Q: What is the target, and where does the binder sit on it?

A: It is bacterial 6,7-dimethyl-8-ribityllumazine synthase, an enzyme of riboflavin biosynthesis. The site combines a β-strand with the neighbouring helix and loops, and the binder is a 68-residue minibinder. All structures and binding outcomes here are computed, not measured.

Q: The target sequence is: MDASGKRFAVVVSRWNELVTKELLAGALDELRRFGDPEVEVVHVPGTWEIPIVVRKLVTRDNRPDAVLALGCILQGQTPHAKLLGSDVGAALMSLQVEHGVPIAWGVLTPDTQDQALDRSGLKYGNKGREAAQAAIELASVLERL

The starting binder is: SRHDELFRLFIEIVQIARDSPLPGASVNYPPKEMSVRVRYLPLPDDPERAAEVEAKLAAVQRRVAALR

In silico complex, binder last:
């Protein structure tokens, strides 16, 4: 995998900041491991705001080669947590297919904060790092087709 | 390397943008330019807090400029 000469955008929610800052750290570290890509970071208030920002990024003239969507939705924080995750995921899938830009999913929807921390660098890897790996890989695949 | 240090300074600026009370800042790391670009950084309404954010950003941007 080689990220050099490519451009990545990371859209990260501020909701559940203890978790999302670790997702961002993992993603940025991984992006740097495979070259020296251009990276743009945009913070949004919450996961609900990710798709509209991604749409702006993928429809502009200087669009990224891939986007990372990073967030955390704890099941007890909103009565519609599962619907929120599903709606955001569907919107991002639609944008990816419509515009031909990979949008890597780094959104956690755990039951508890401890479960979220376990998947953001503490115990079971880092979902933000995994999203960065997926973004680099898919950008490379599409470049070759 | 200078690009390694530039990336660390980029992370510092991303942290400044994250610590802002208002969202929406865009922080760009364009390695070919040896710079870090910040757009749409909202500042607090309180002038003293706004000056603190601007001072933190200016200090890191001086370190970026020194890499050239």
């Amino acid at each position: 995998m080689d990220a050099s000469g490519k451009r990545f955008a990371v859209v990260v929610s501020r909701w559940n900041e203890l978790v999302t800052k670790e997702l961002l750290a993992g993603a940025l570290d991984e992006l740097r491991r495979f070259g020296d890509p251009e990276v743009e970071v945009v913070h949004v208030p919450g996961t609900w705001e990710i798709p509209i920002v991604v749409r702006k990024l993928v429809t502009r003239d200087n669009r990224p080669d891939a986007v990372l969507a990073l967030g955390c939705i704890l099941q007890g924080q909103t009565p519609h947590a599962k619907l929120l995750g599903s709606d955001v995921g569907a919107a991002l899938m639609s944008l990816q297919v419509e515009h031909g830009v990979p949008i890597a999913w780094g959104v956690l929807t755990p039951d508890t904060q401890d479960q979220a921390l376990d998947r953001s660098g503490l115990k079971y890897g880092n979902k933000g790092r995994e999203a960065a790996q997926a973004a680099i890989e898919l950008a490379s695949v599409l470049e070759r087709l | 390397s200078r690009h390694d240090e530039l990336f660390r300074l980029f992370i510092e600026i991303v942290q400044i943008a994250r610590d802002s009370p208002l969202p929406g800042a865009s922080v760009n790391y364009p390695p070919k330019e040896m710079s870090v670009r910040v757009r749409y950084l909202p500042l607090p309404d309180d002038p003293e807090r706004a000056a603190e954010v601007e001072a933190k950003l200016a200090a890191v941007q001086r370190r970026v400029a020194a890499l050239r």

Each trial is compared with the parent, the best design so far. What would you anticipate from Asp4Ser in the binder?

A: A large decline in predicted binding. Asp4, in the binder's first helix, forms a salt bridge with target Arg32. The variant cannot be placed reliably on the target, so its contacts are unknown, but losing the negative charge is a plausible cause.

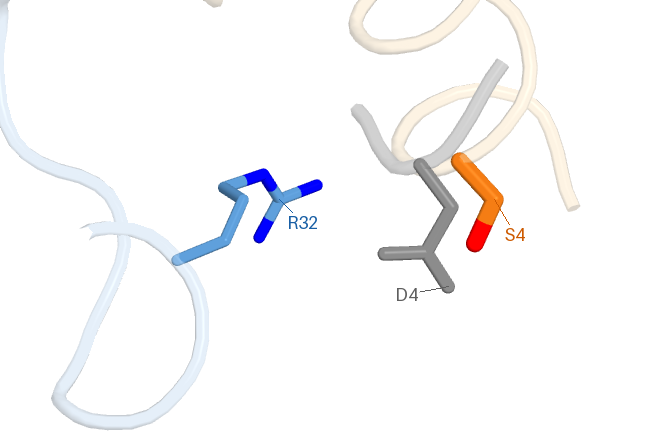
Asp4Ser is laid onto the parent's pose, with the old side chain gray, the new one orange and target Arg32 blue. These views use one predicted model apiece and draw its polar contacts as dashes; some don't hold up in repeat predictions, and the text doesn't count them.

Q: Should Pro31Arg go into affinity maturation?

A: No, it is predicted to undermine binding severely. This binder loop proline rests against target Asp36, Pro37 and Glu38. Arginine might seem suited to those acids, yet no dependable complex emerges. The proline's compact shape may matter more than charge.

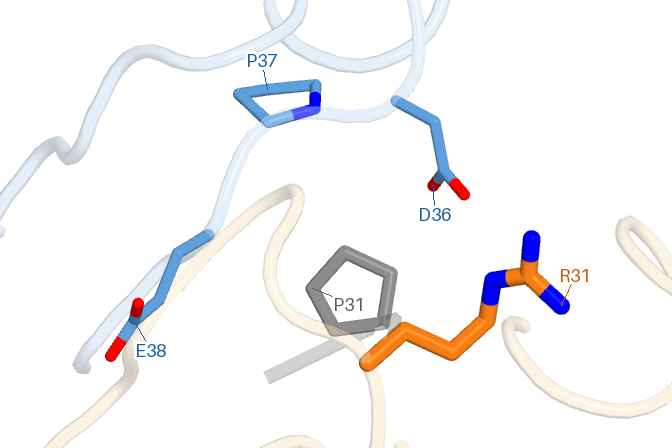
Pro31Arg is laid onto the parent's pose beside target Asp36, Pro37 and Glu38.

Q: What does Phe7Lys do to the strength of the complex?

A: It greatly weakens the modelled complex. Phe7, on the binder's first helix, lies against target Leu28 and Arg32, while the lysine variant has no trustworthy placement. A flexible, charged chain probably cannot replace the ring's broad nonpolar surface.

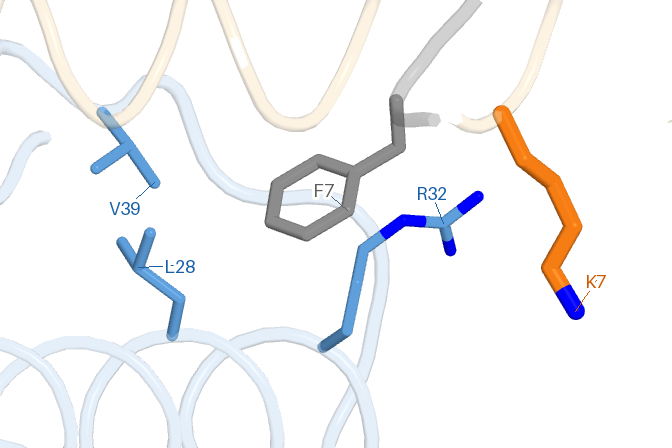
Phe7Lys is laid onto the parent's pose near target Leu28, Arg32 and Val39.

Q: Does the His3Lys variant bind more tightly or more loosely than the parent?

A: Far more loosely, by prediction. Binder His3 hydrogen-bonds to target Asp36 and, through its backbone, to target Arg32. Lysine replaces these with a salt bridge to Asp36, which apparently does not make up for the histidine's fit.

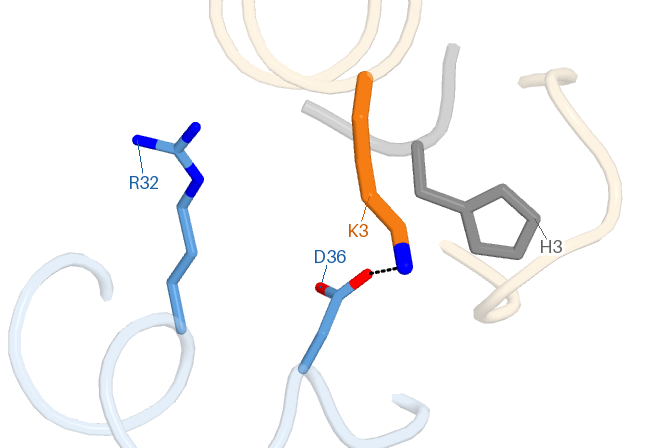
His3Lys is shown with target Arg32 and Asp36.

Q: What would you expect from Asp4Ile?

A: A steep decline in predicted binding, with no reliable arrangement of the complex. Isoleucine cannot form the aspartate's salt bridge to target Arg32. Since polar serine and hydrophobic isoleucine both fare badly, the charge they lack looks important.

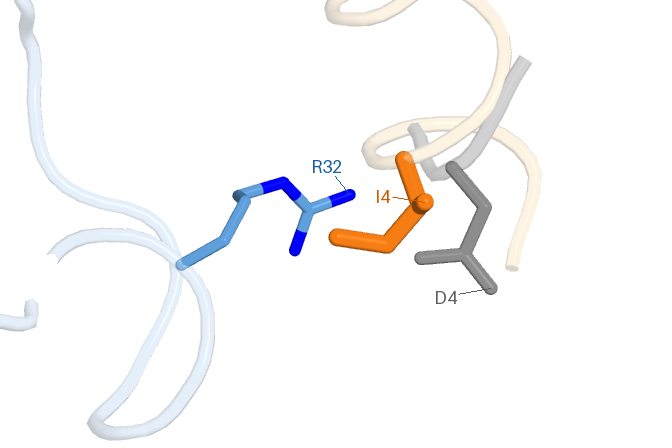
Asp4Ile is laid onto the parent's pose beside target Arg32.

Q: Does Asn28Thr belong in a maturation round?

A: Yes, it is predicted to boost binding, and this variant becomes the parent. In the binder's first strand, Asn28 touches and hydrogen-bonds to target Glu38. Threonine gives up that bond but lies against both Glu38 and Glu40. Its β-branched shape favors strands, which may help.

Elsewhere, binder Arg18 loses its packing with target Glu17, as does binder Tyr29 with target Val39, and binder Asp19 approaches the like-charged Glu17. The gain comes despite these shifts.

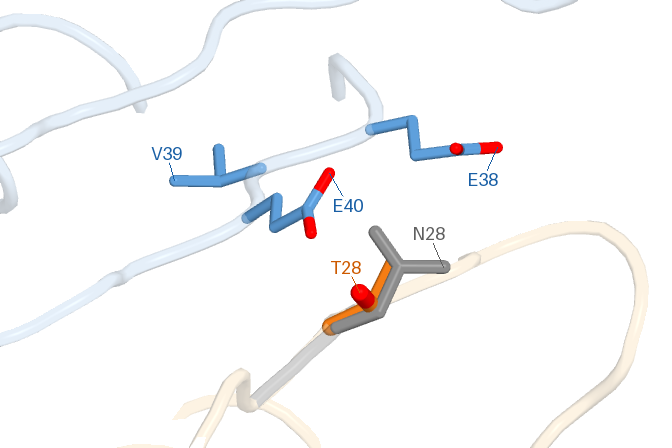
Asn28Thr is shown with target Glu38, Val39 and Glu40.

Q: How does Pro31Ser affect the strength of the complex?

A: It sharply weakens predicted binding. The binder's proline fits against target Asp36, Pro37 and Glu38, whereas serine only grazes Asp36 and Pro37. Together with the arginine result, this suggests that the ring supplies a fit or rigidity that neither replacement offers.

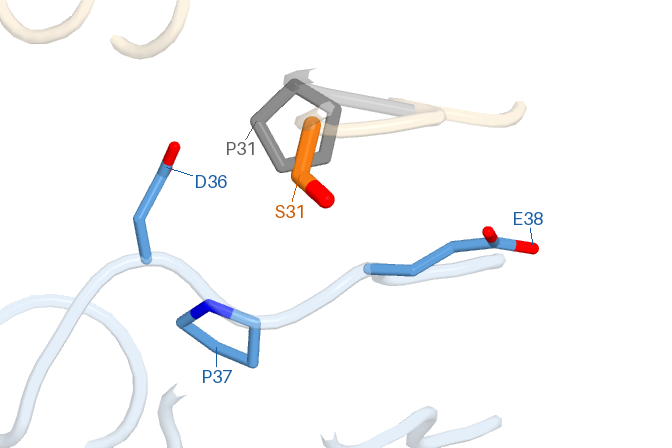
Pro31Ser is shown with target Asp36, Pro37 and Glu38.

Q: Is binding tighter or looser with Arg18Leu?

A: Much looser, in the prediction. Arg18, late in the binder's first helix, lies against target Lys21 and His43 and has a backbone-mediated hydrogen bond with target Arg14. The leucine variant's position is uncertain. This polar patch probably suits arginine's reach and hydrogen-bonding ability better than a shorter hydrocarbon.

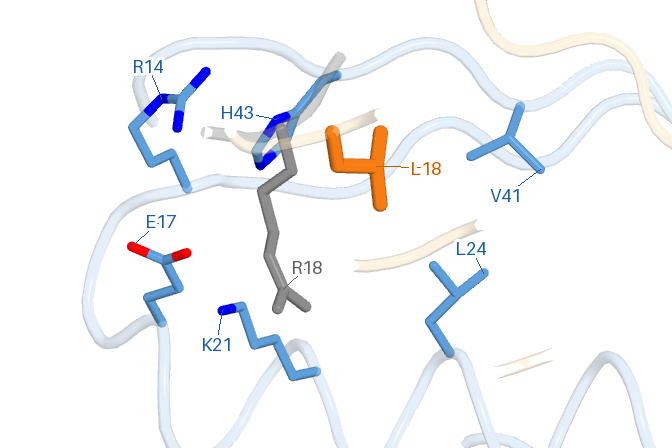
Arg18Leu is shown with target Arg14, Glu17, Lys21 and His43.

Q: What outcome would you anticipate for Val27Ala?

A: A large drop in computed binding. Binder Val27 pairs backbone to backbone with target Val41, and the variant yields no convincing complex. Alanine has the same backbone groups, so that contact alone does not explain the loss. Valine's size and preference for strands may hold the pairing in place.

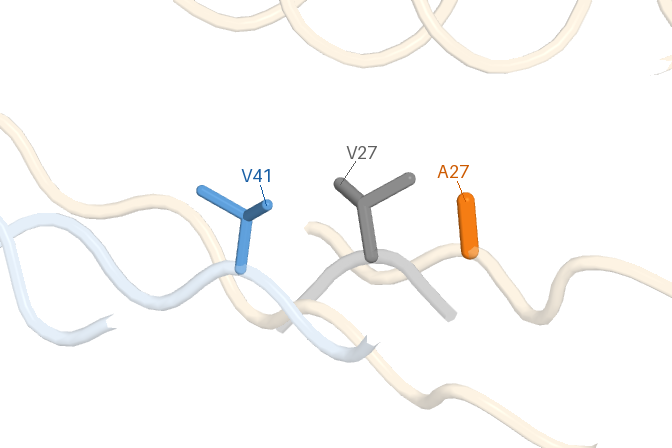
Val27Ala is laid onto the parent's pose beside target Val41.

Q: Should Pro30Lys be taken into maturation?

A: Yes, it improves predicted binding and joins Thr28 in the parent. Pro30, in the binder's first strand, only brushes target Glu38, while lysine lies against it and forms a salt bridge. Binder Tyr29 also regains its packing with target Val39, although binder Phe10 slips off Val39 and binder Pro31 off Glu38. The closer fit, the complementary charge and the removal of a proline from a strand could all contribute.

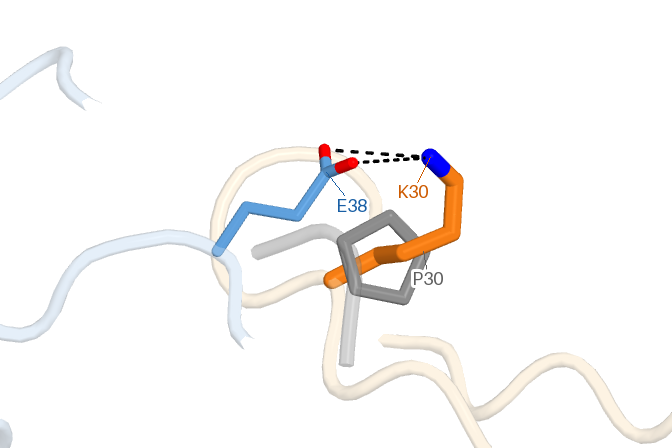
Pro30Lys is shown with target Glu38.

Q: What does Tyr29Phe do to the complex's strength?

A: Nothing notable is predicted, so the parent stays. Binder Tyr29 hydrogen-bonds to target Asp36, touches Asp36 and Val39, and pairs with the Val39 backbone. Phenylalanine keeps only the Val39 interactions, suggesting that the hydroxyl is dispensable. Nearby, binder His3 settles against Asp36 and loses its backbone bond to target Arg32.

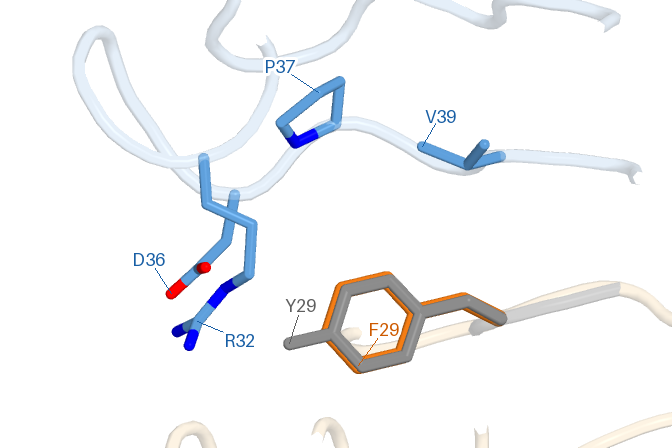
Tyr29Phe is shown with target Arg32, Asp36, Pro37 and Val39.

Q: Does Ser26Thr make the binder hold more tightly or more loosely?

A: More loosely, as modelled. Ser26, in the binder's first strand, hydrogen-bonds to target Glu40, while threonine instead presses against Glu40 and Val42. Binder Phe10 regains target Val39, but binder Pro23 leaves target Arg14 and binder Gly24 loses its backbone pairing with target His43. The extra methyl group may disturb the adjoining loop.

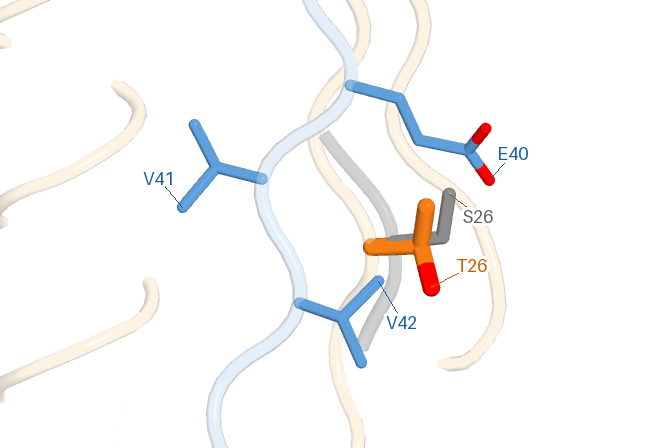
Ser26Thr is shown with target Glu40, Val41 and Val42.

Q: What would you expect if the binder carried Tyr29Lys?

A: A decline in predicted binding. Lysine keeps the backbone pairing with target Val39, forms a salt bridge with Asp36 and hydrogen-bonds to the Pro37 backbone, but it lacks the tyrosine's packing. Among other shifts, binder Lys30 loses its salt bridge to target Glu38. The new polar contacts seem a poor exchange for nonpolar surface.

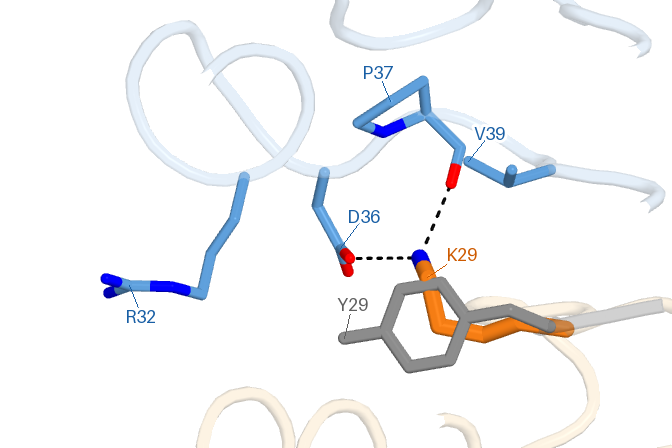
Tyr29Lys is shown with target Arg32, Asp36, Pro37 and Val39.

Q: Is Tyr29Val one to include in maturation?

A: It is optional, since predicted binding is about the same, and the parent keeps tyrosine. Valine drops the contacts with target Asp36 but retains both packing and backbone pairing with Val39, as phenylalanine does. Hydrophobic contact therefore seems sufficient, without a ring. Binder Lys30 loses its salt bridge here too, so that loss alone is unlikely to explain the Tyr29Lys result.

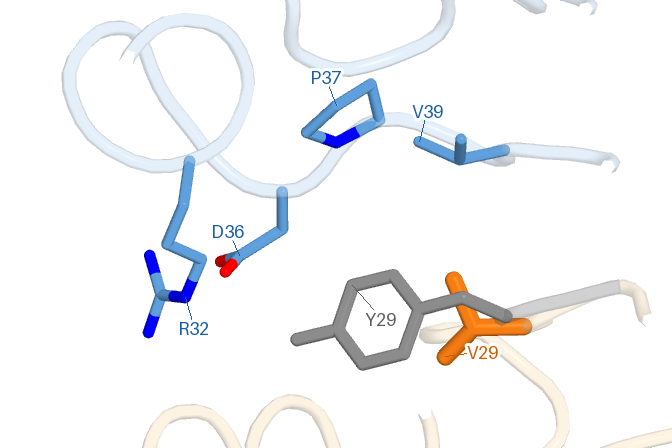
Tyr29Val is shown with target Arg32, Asp36, Pro37 and Val39.

Q: How does Val27Leu change the strength of the complex?

A: It weakens the predicted complex. Leucine preserves the backbone pairing with target Val41, but binder Phe10 and Val14 lose their contact with that residue. The binder's loop also rearranges, with Ala25 gaining backbone bonds to target His43. As alanine fares poorly too, valine's size and β-branching may be what lets the binder's helix and strand meet Val41 together.

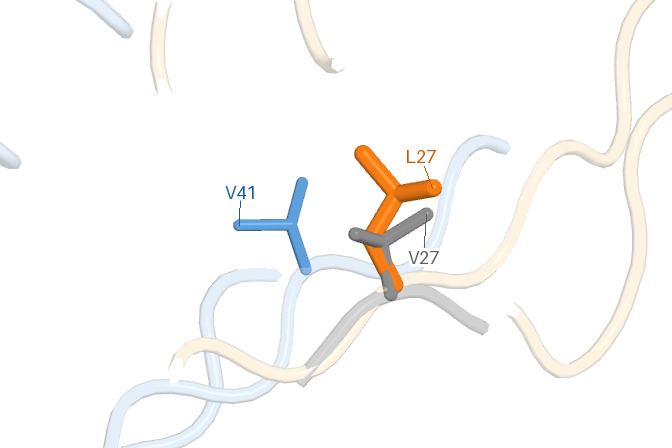
Val27Leu is shown with target Val41.

Q: What do you anticipate from Ile11Val?

A: Essentially no change in computed binding, and the substitution is not carried forward. Ile11, in the binder's first helix, only skims target Leu28, and valine makes no consistent target contact. Binder Phe10 picks up target Val39. There appears to be little to lose by trimming this side chain.

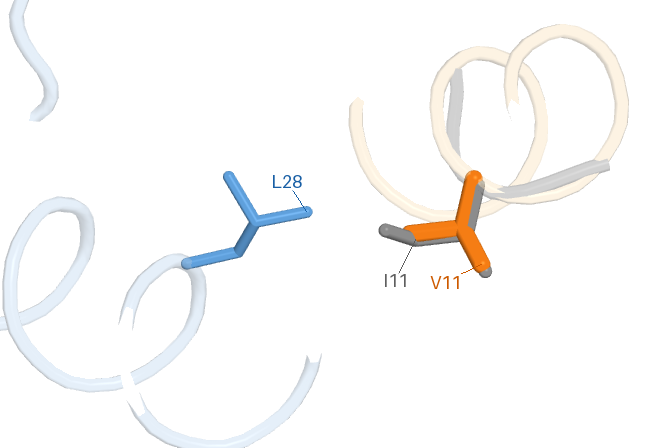
Ile11Val is shown with target Leu28.

Q: Should Pro23Ser go into the maturation round?

A: It is optional, as modelled binding seems unaffected, and the parent stays. This binder loop proline nestles against target Arg14, Val44 and Pro45. Serine still touches Val44 and Pro45 and hydrogen-bonds to Arg14. That may offset the loss of binder Leu22's backbone bond to Arg14 and of binder Tyr29's packing with target Val39.

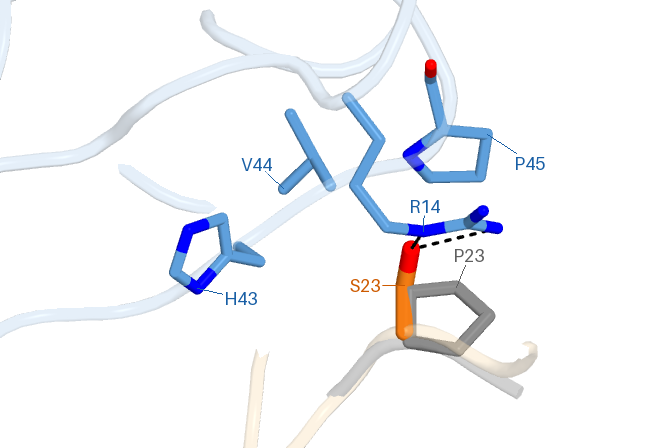
Pro23Ser is shown with target Arg14, His43, Val44 and Pro45.

Q: Which design ranks best overall?

A: Asn28Thr + Pro30Lys, which is predicted to bind far better than the starting binder and has a confidently modelled interface. Its sequence is: SRHDELFRLFIEIVQIARDSPLPGASVTYKPKEMSVRVRYLPLPDDPERAAEVEAKLAAVQRRVAALR

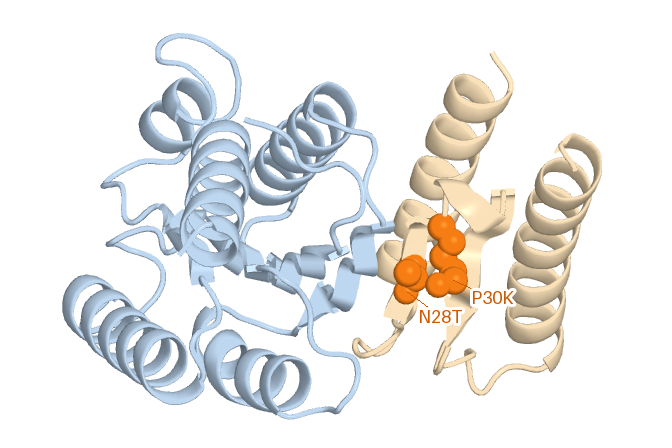
The whole complex is shown with the target pale blue, the binder pale orange and the side chains of Asn28Thr + Pro30Lys as orange spheres.

Q: What does this target want from a binder?

A: The predictions favor a binder that pairs with the target's strand, joining the backbones of binder Gly24, Val27 and Tyr29 to target His43, Val41 and Val39. Facing target Glu38 and Glu40, they favor a small serine at binder position 26, threonine at 28 and lysine at 30. Position 27 does best with valine, while 29 accepts tyrosine, phenylalanine or valine.

Around that strand, they favor binder His3 and an acidic Asp4 near target Arg32, the Phe7 ring against target Leu28 and Arg32, a long, polar Arg18 by target Lys21 and His43, and Pro31 against target Asp36 and Pro37. Valine at binder position 11 and serine at 23 are tolerated.

They argue against removing the charge at binder position 4 or 18, resizing Val27, enlarging Ser26 or replacing Pro31. They also disfavor lysine at 3, 7 or 29, where it displaces existing packing or hydrogen bonds, even when it gains a salt bridge in return.